The target is the tellurite resistance protein TerB from Palleronia: MRREIFAEAQPAPQPQRGGAPVGRMHELPEMELAAIVFLRAWCGDAGERQMIRRDLHSVLNPRDALLAEQRFATLIRLVLAQARSPIMHHHLDCACYGGHESAFAQMIAATAGRDRDEALLFAATLVVGPAAHEAVLQAEDLAPAFLALARAGRAEPVPQGATRH

The starting design is a 90-residue minibinder: SAAEELKKKLKEYGFSKQIQMALALLVIQLGGNEKLAKIIAEHAKNMSNGFDEKEFKKMLEEVKKHVSPEDFEQVEEVLGLAFKRVKKRR

All structures and binding outcomes here are computed predictions, and none was measured in an experiment.

What does M21I+E77I+A82P+V86I do to the starting design? It brings a large predicted loss, and the mutant has no reliable docked position. The binder's M21 had rested on the target's F122, and its E77 had formed a salt bridge with the target's R84. Proline at 82 may also disrupt helix 5, but the causes cannot be separated.

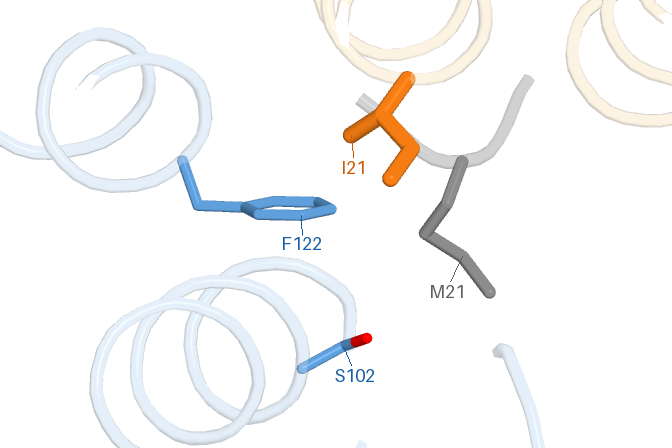
M21I is overlaid on the earlier pose near S102 and F122, with the old side chain gray, the new one orange and target residues blue. Here and below, any dashes link polar atoms that lie close in one sampled model; the description keeps to bonds found in a majority of the models.

How does Q18R+I28V+G32I+V78L compare with the start? It is predicted to bind far more weakly. On the target, position 18 keeps E118 but trades F122 for L121, while position 78 still meets A124 and T125. Even with a new salt bridge from the binder's R85 to the target's D117, the mutant falls behind, for no obvious reason.

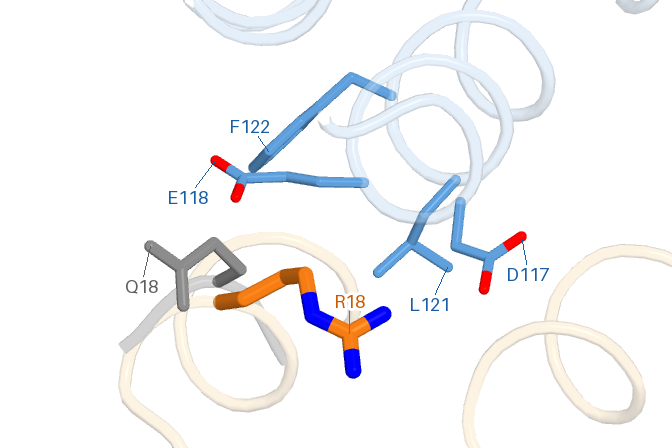
Q18R is shown with target residues D117, E118, L121 and F122.

What about A22L+E73L? The predicted loss is large, and no dependable complex emerges. The binder's small A22, in helix 2, sat against the target's L121 and F122, whereas its E73 hardly reached the target. Crowding at 22 is therefore the likelier explanation.

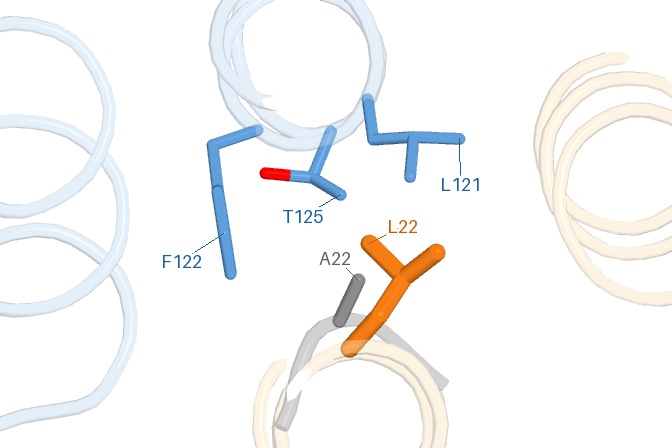
A22L appears beside the target's L121, F122 and T125.

What happens with Q29K alone? This mutant is expected to be a much weaker binder. Lysine keeps the hydrogen bond to the backbone of the target's T125 but loses the glutamine's contact with the target's H100. The site seems to suit a neutral amide better than a positive charge.

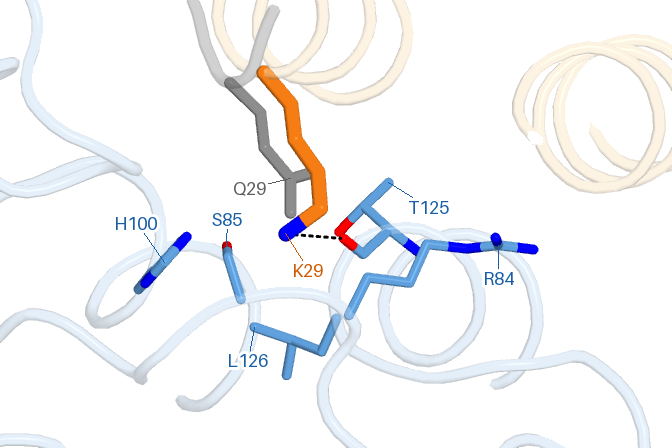
Q29K is drawn with the target's R84, S85, H100, T125 and L126.

How does A22R+G31F+E77D+V78I fare? Predicted binding drops sharply, and its placement on the target is uncertain. Position 22 again grows, while the shorter acid at 77 might not reach the target's R84. Either could matter, as could the accompanying mutations.

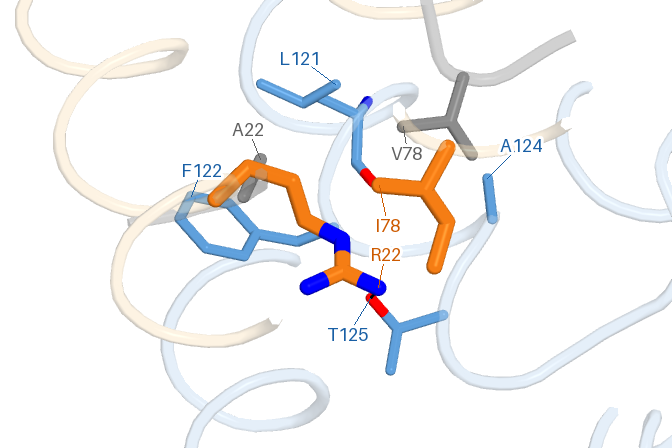
A22R and V78I are shown with the target's L121, F122, A124 and T125.

And A22K+L25F+Q74H+R90K? This is a large predicted loss, with no trustworthy pose. The binder's L25 had nestled against the target's G99, S102, A103 and F122. Enlarging both it and A22 may overfill that face of helix 2, though neither mutation is isolated.

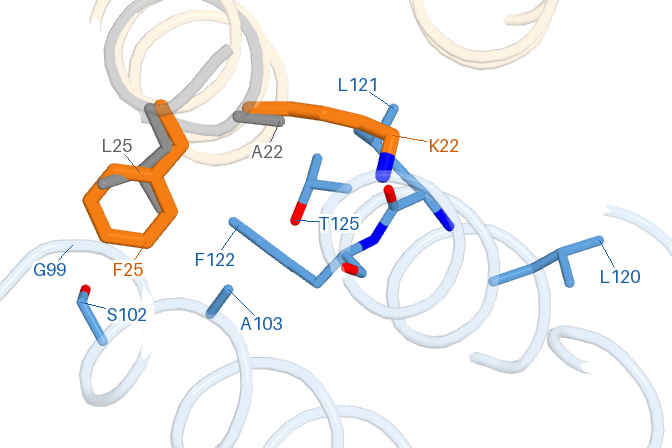
L25F and A22K are overlaid on the earlier pose near the target's G99, S102, A103, L121 and F122.

Where does A22I+I28H+E77W+R90Q land? It is predicted to bind more weakly than the start. Tryptophan at 77 gives up the salt bridge and spreads over the target's L120, A124, G129, A132 and H133. Isoleucine at 22 adds the target's T125, but the binder shifts and its L25 leaves the target's S102 and A103. The extra bulk at 22 may be displacing it.

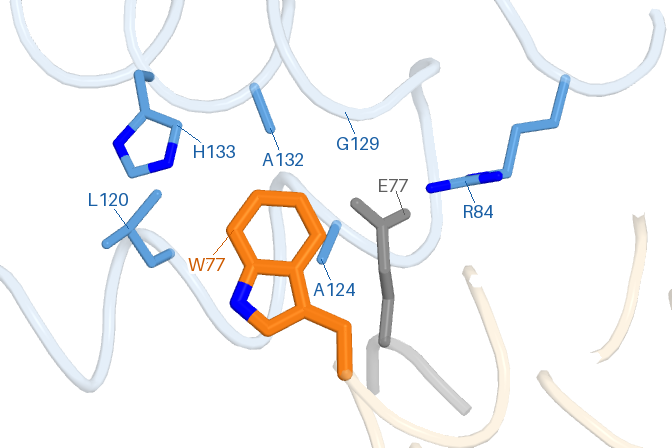
E77W is shown with the target's R84, L120, A124, G129, A132 and H133.

What does Q29R do on its own? It causes a large predicted loss. Like lysine, arginine keeps the backbone bond to the target's T125 and loses the target's H100. It also brings its positive charge close to the target's R84, so repulsion probably contributes.

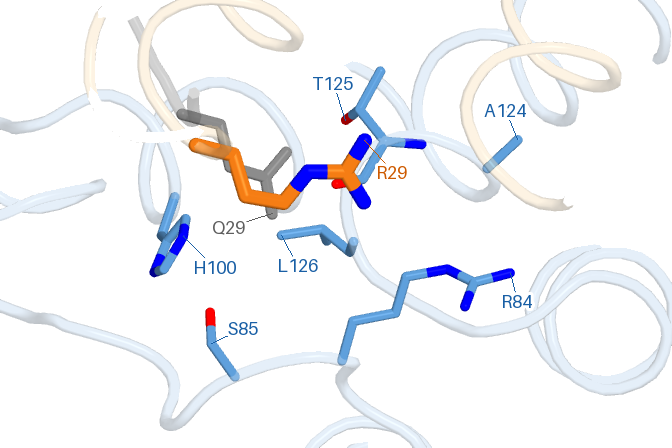
Q29R appears among target residues including R84, H100 and T125.

Does K7E+K84R change anything? Predicted binding is essentially unchanged, so the start remains the running best. Neither binder position holds the target before or after, which fits the result, although the binder's M21 picks up the target's Q106.

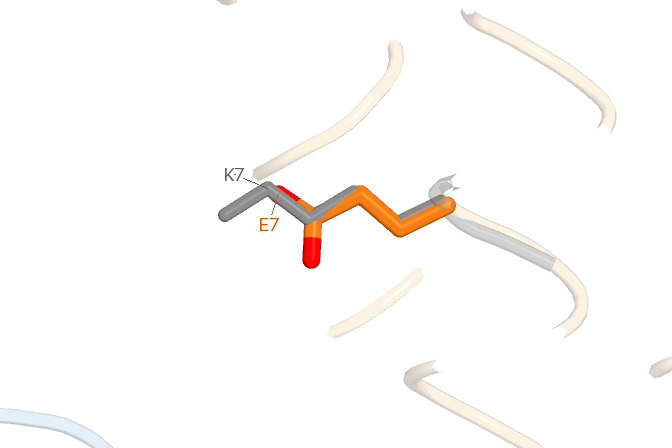
K7E is shown with no target residue near enough to draw.

How about Q74N+L81M, both in helix 5? The mutant is expected to be a far weaker binder. The shorter asparagine hydrogen-bonds to the target's R84 instead of the backbone of its T125. Methionine at 81 keeps the target's L120 and L121 and adds A124, so the lost backbone bond is the more apparent cost.

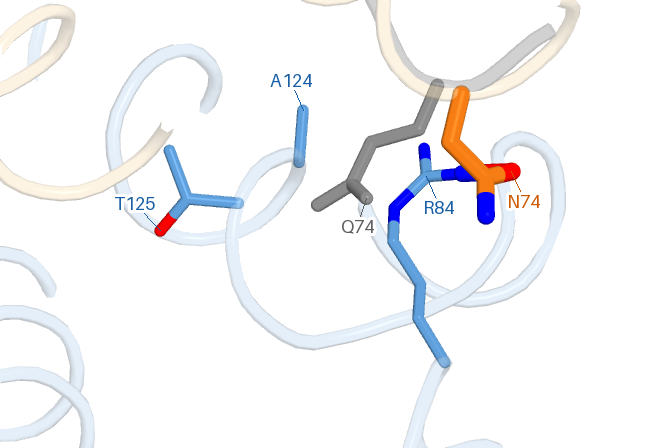
Q74N is drawn with the target's R84, A124 and T125.

What follows from Q74M+E77R? A predicted loss. Methionine touches the target's T125 but cannot replace the glutamine's hydrogen bond. Arginine at 77 bonds to the target's H133 and G129 backbone, while the binder's E73 takes over the salt bridge to the target's R84. These contacts apparently do not compensate.

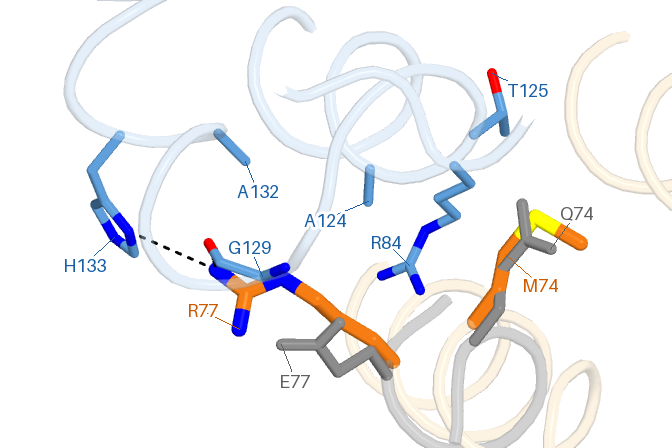
E77R and Q74M are shown with target residues including R84, T125, G129 and H133.

What does L30N+E77W do? It gives a predicted gain and becomes the running best. Tryptophan again covers the target's L120, A124, G129, A132 and H133, a largely nonpolar patch suited to a broad ring, while the binder's N30 only grazes the target's R84. The binder's Q29 gains hydrogen bonds to the target's S85 and H100, and its R85 pairs with the target's E118. Tryptophan looks like the main contributor, but it is never tested alone.

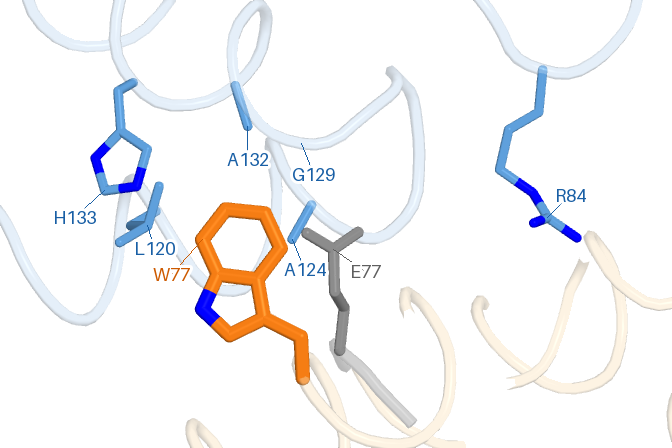
E77W appears with the target's R84, L120, A124, G129, A132 and H133.

What happens when L25V is added? The mutant is predicted to bind more tightly and takes over as the running best. Valine keeps the target's G99 and exchanges A103 and F122 for T125, while the binder's Q29 settles against the target's H100. A shorter side chain may let helix 2 seat differently in this background.

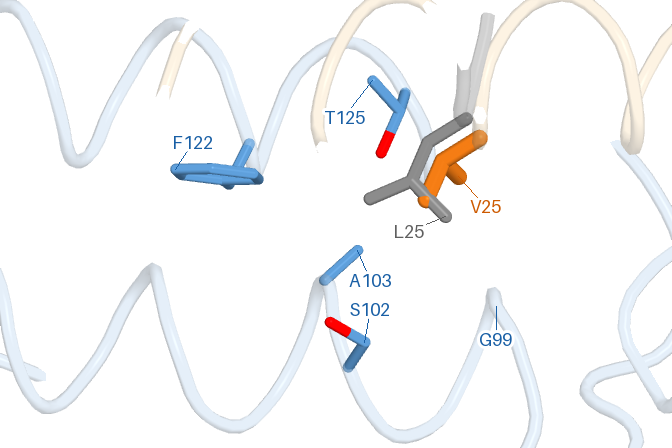
L25V is shown with the target's G99, S102, A103, F122 and T125.

How does E4M+M21F+A82L+R85L compare with that design? It shows a large predicted loss. The new side chains at 4, 21 and 82 add contacts with the target's V22, Q106 and L121, respectively. Leucine at 85, however, gives up salt bridges to the target's D115 and E118. That may outweigh the added packing, even though the binder's R89 now reaches D115.

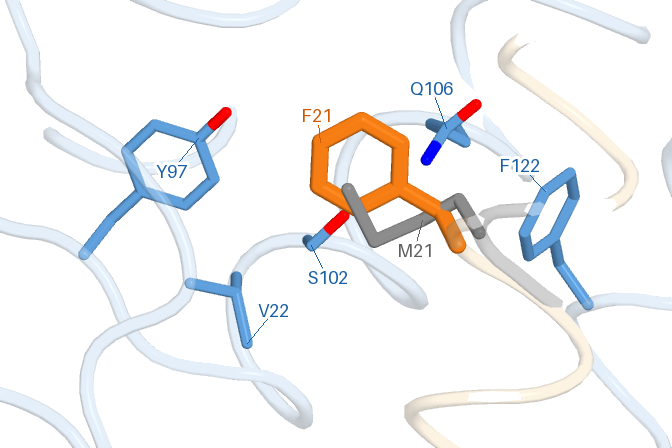
M21F is drawn with the target's V22, Y97, S102, Q106 and F122.

What about F15L+V25L+I28D+K84R? It is expected to be a stronger binder and is carried forward as the running best. Aspartate at 28 replaces a contact with the target's R17 by a hydrogen bond to the backbone of its G18. The restored leucine at 25 meets the target's G99, H100 and T125, while binder positions 15 and 84 stay off the interface. The new bond is a plausible cause, but this mutant cannot show whether the return to leucine helps.

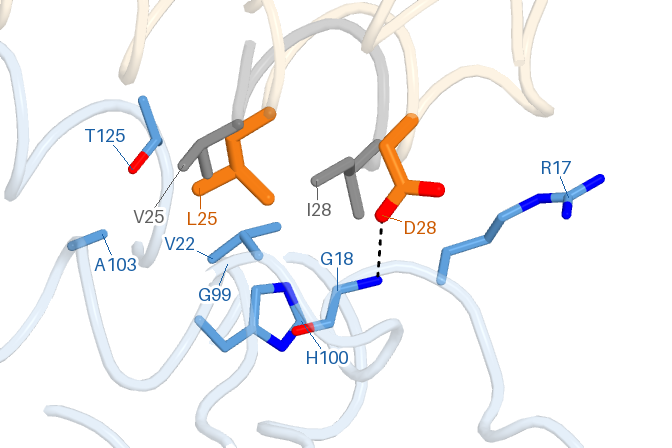
V25L and I28D are shown with target residues including R17, G18, G99, H100 and T125.

How does E4W+Q29S+Q74D+R85K fare against it? Predicted binding is far weaker. Serine at 29 no longer holds the target, and aspartate at 74 swaps bonds to the target's A124 and T125 backbone for a salt bridge to its R84. Lysine at 85 retains a salt bridge to the target's D115 but not to E118. The loss of these polar anchors probably adds up.

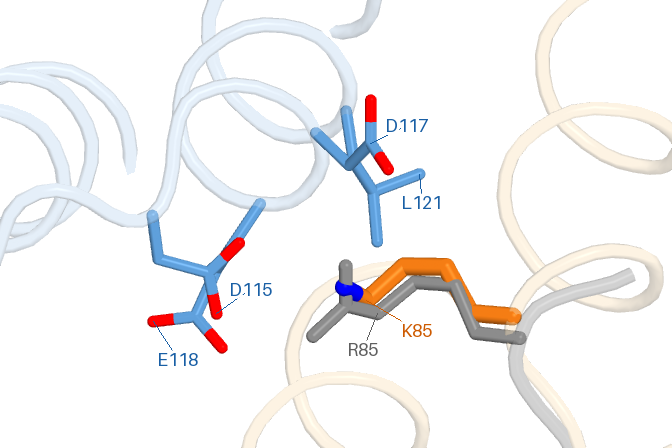
R85K appears beside the target's D115, D117, E118 and L121.

What does D28L+R85M do? This mutant is predicted to bind more weakly. Leucine cannot make the bond to the target's G18, and methionine lies against the target's E118 and L121 without arginine's salt bridges. The binder's Q29 also loses its bond to the target's H100. Both mutations remove polar contacts, so either may be responsible.

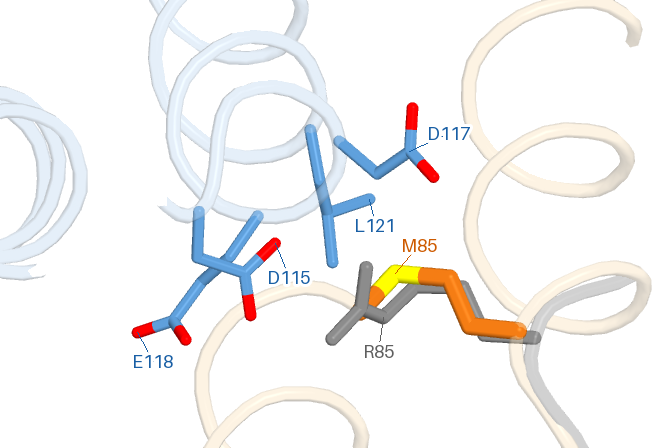
R85M is shown with the target's D115, D117, E118 and L121.

And G32D+A82Y? The result is a large predicted loss. Neither new residue holds the target, yet the binder's M21 comes away from the target's Q106 and F122. The contacts do not explain this well, though losing a loop glycine or replacing a small alanine could disturb the binder's own fold.

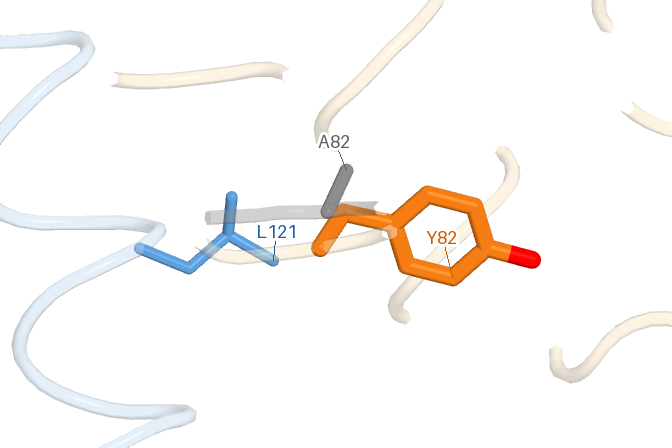
A82Y is drawn near the target's L121.

The best design overall carries F15L+I28D+L30N+E77W+K84R, with position 25 back at leucine. It has a confidently modelled interface and is predicted to bind far more tightly than the start: SAAEELKKKLKEYGLSKQIQMALALLVDQNGGNEKLAKIIAEHAKNMSNGFDEKEFKKMLEEVKKHVSPEDFEQVEWVLGLAFRRVKKRR

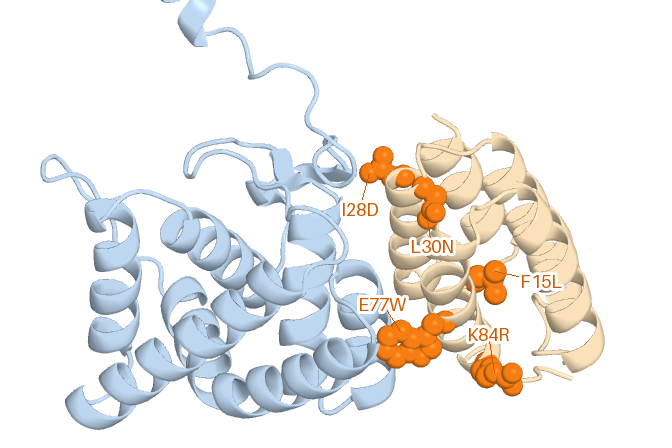
The final complex has the target in pale blue and the binder in pale orange, with side chains that differ from the start as orange spheres.

So what does this target want? The predictions favor binder helices 2 and 5 lying against the target's helix around L120 to T125. On helix 2, that means Q18 and M21 against the target's F122, a small alanine at 22, and leucine or valine at 25. On helix 5, V78 and L81 supply nonpolar packing, and tryptophan at 77 covers the patch extending to the target's H133.

Around this core, the predictions favor glutamines at binder positions 29 and 74 to reach the target's T125 backbone, aspartate at 28 for its G18 backbone, and arginine at 85 for its D115 and E118. They argue most directly against a positive charge at 29. With less certainty, since these mutations came in groups, they also disfavor bulk at 22 or 82, replacing Q74, and exchanging the polar contacts at 28 and 85 for hydrophobic side chains.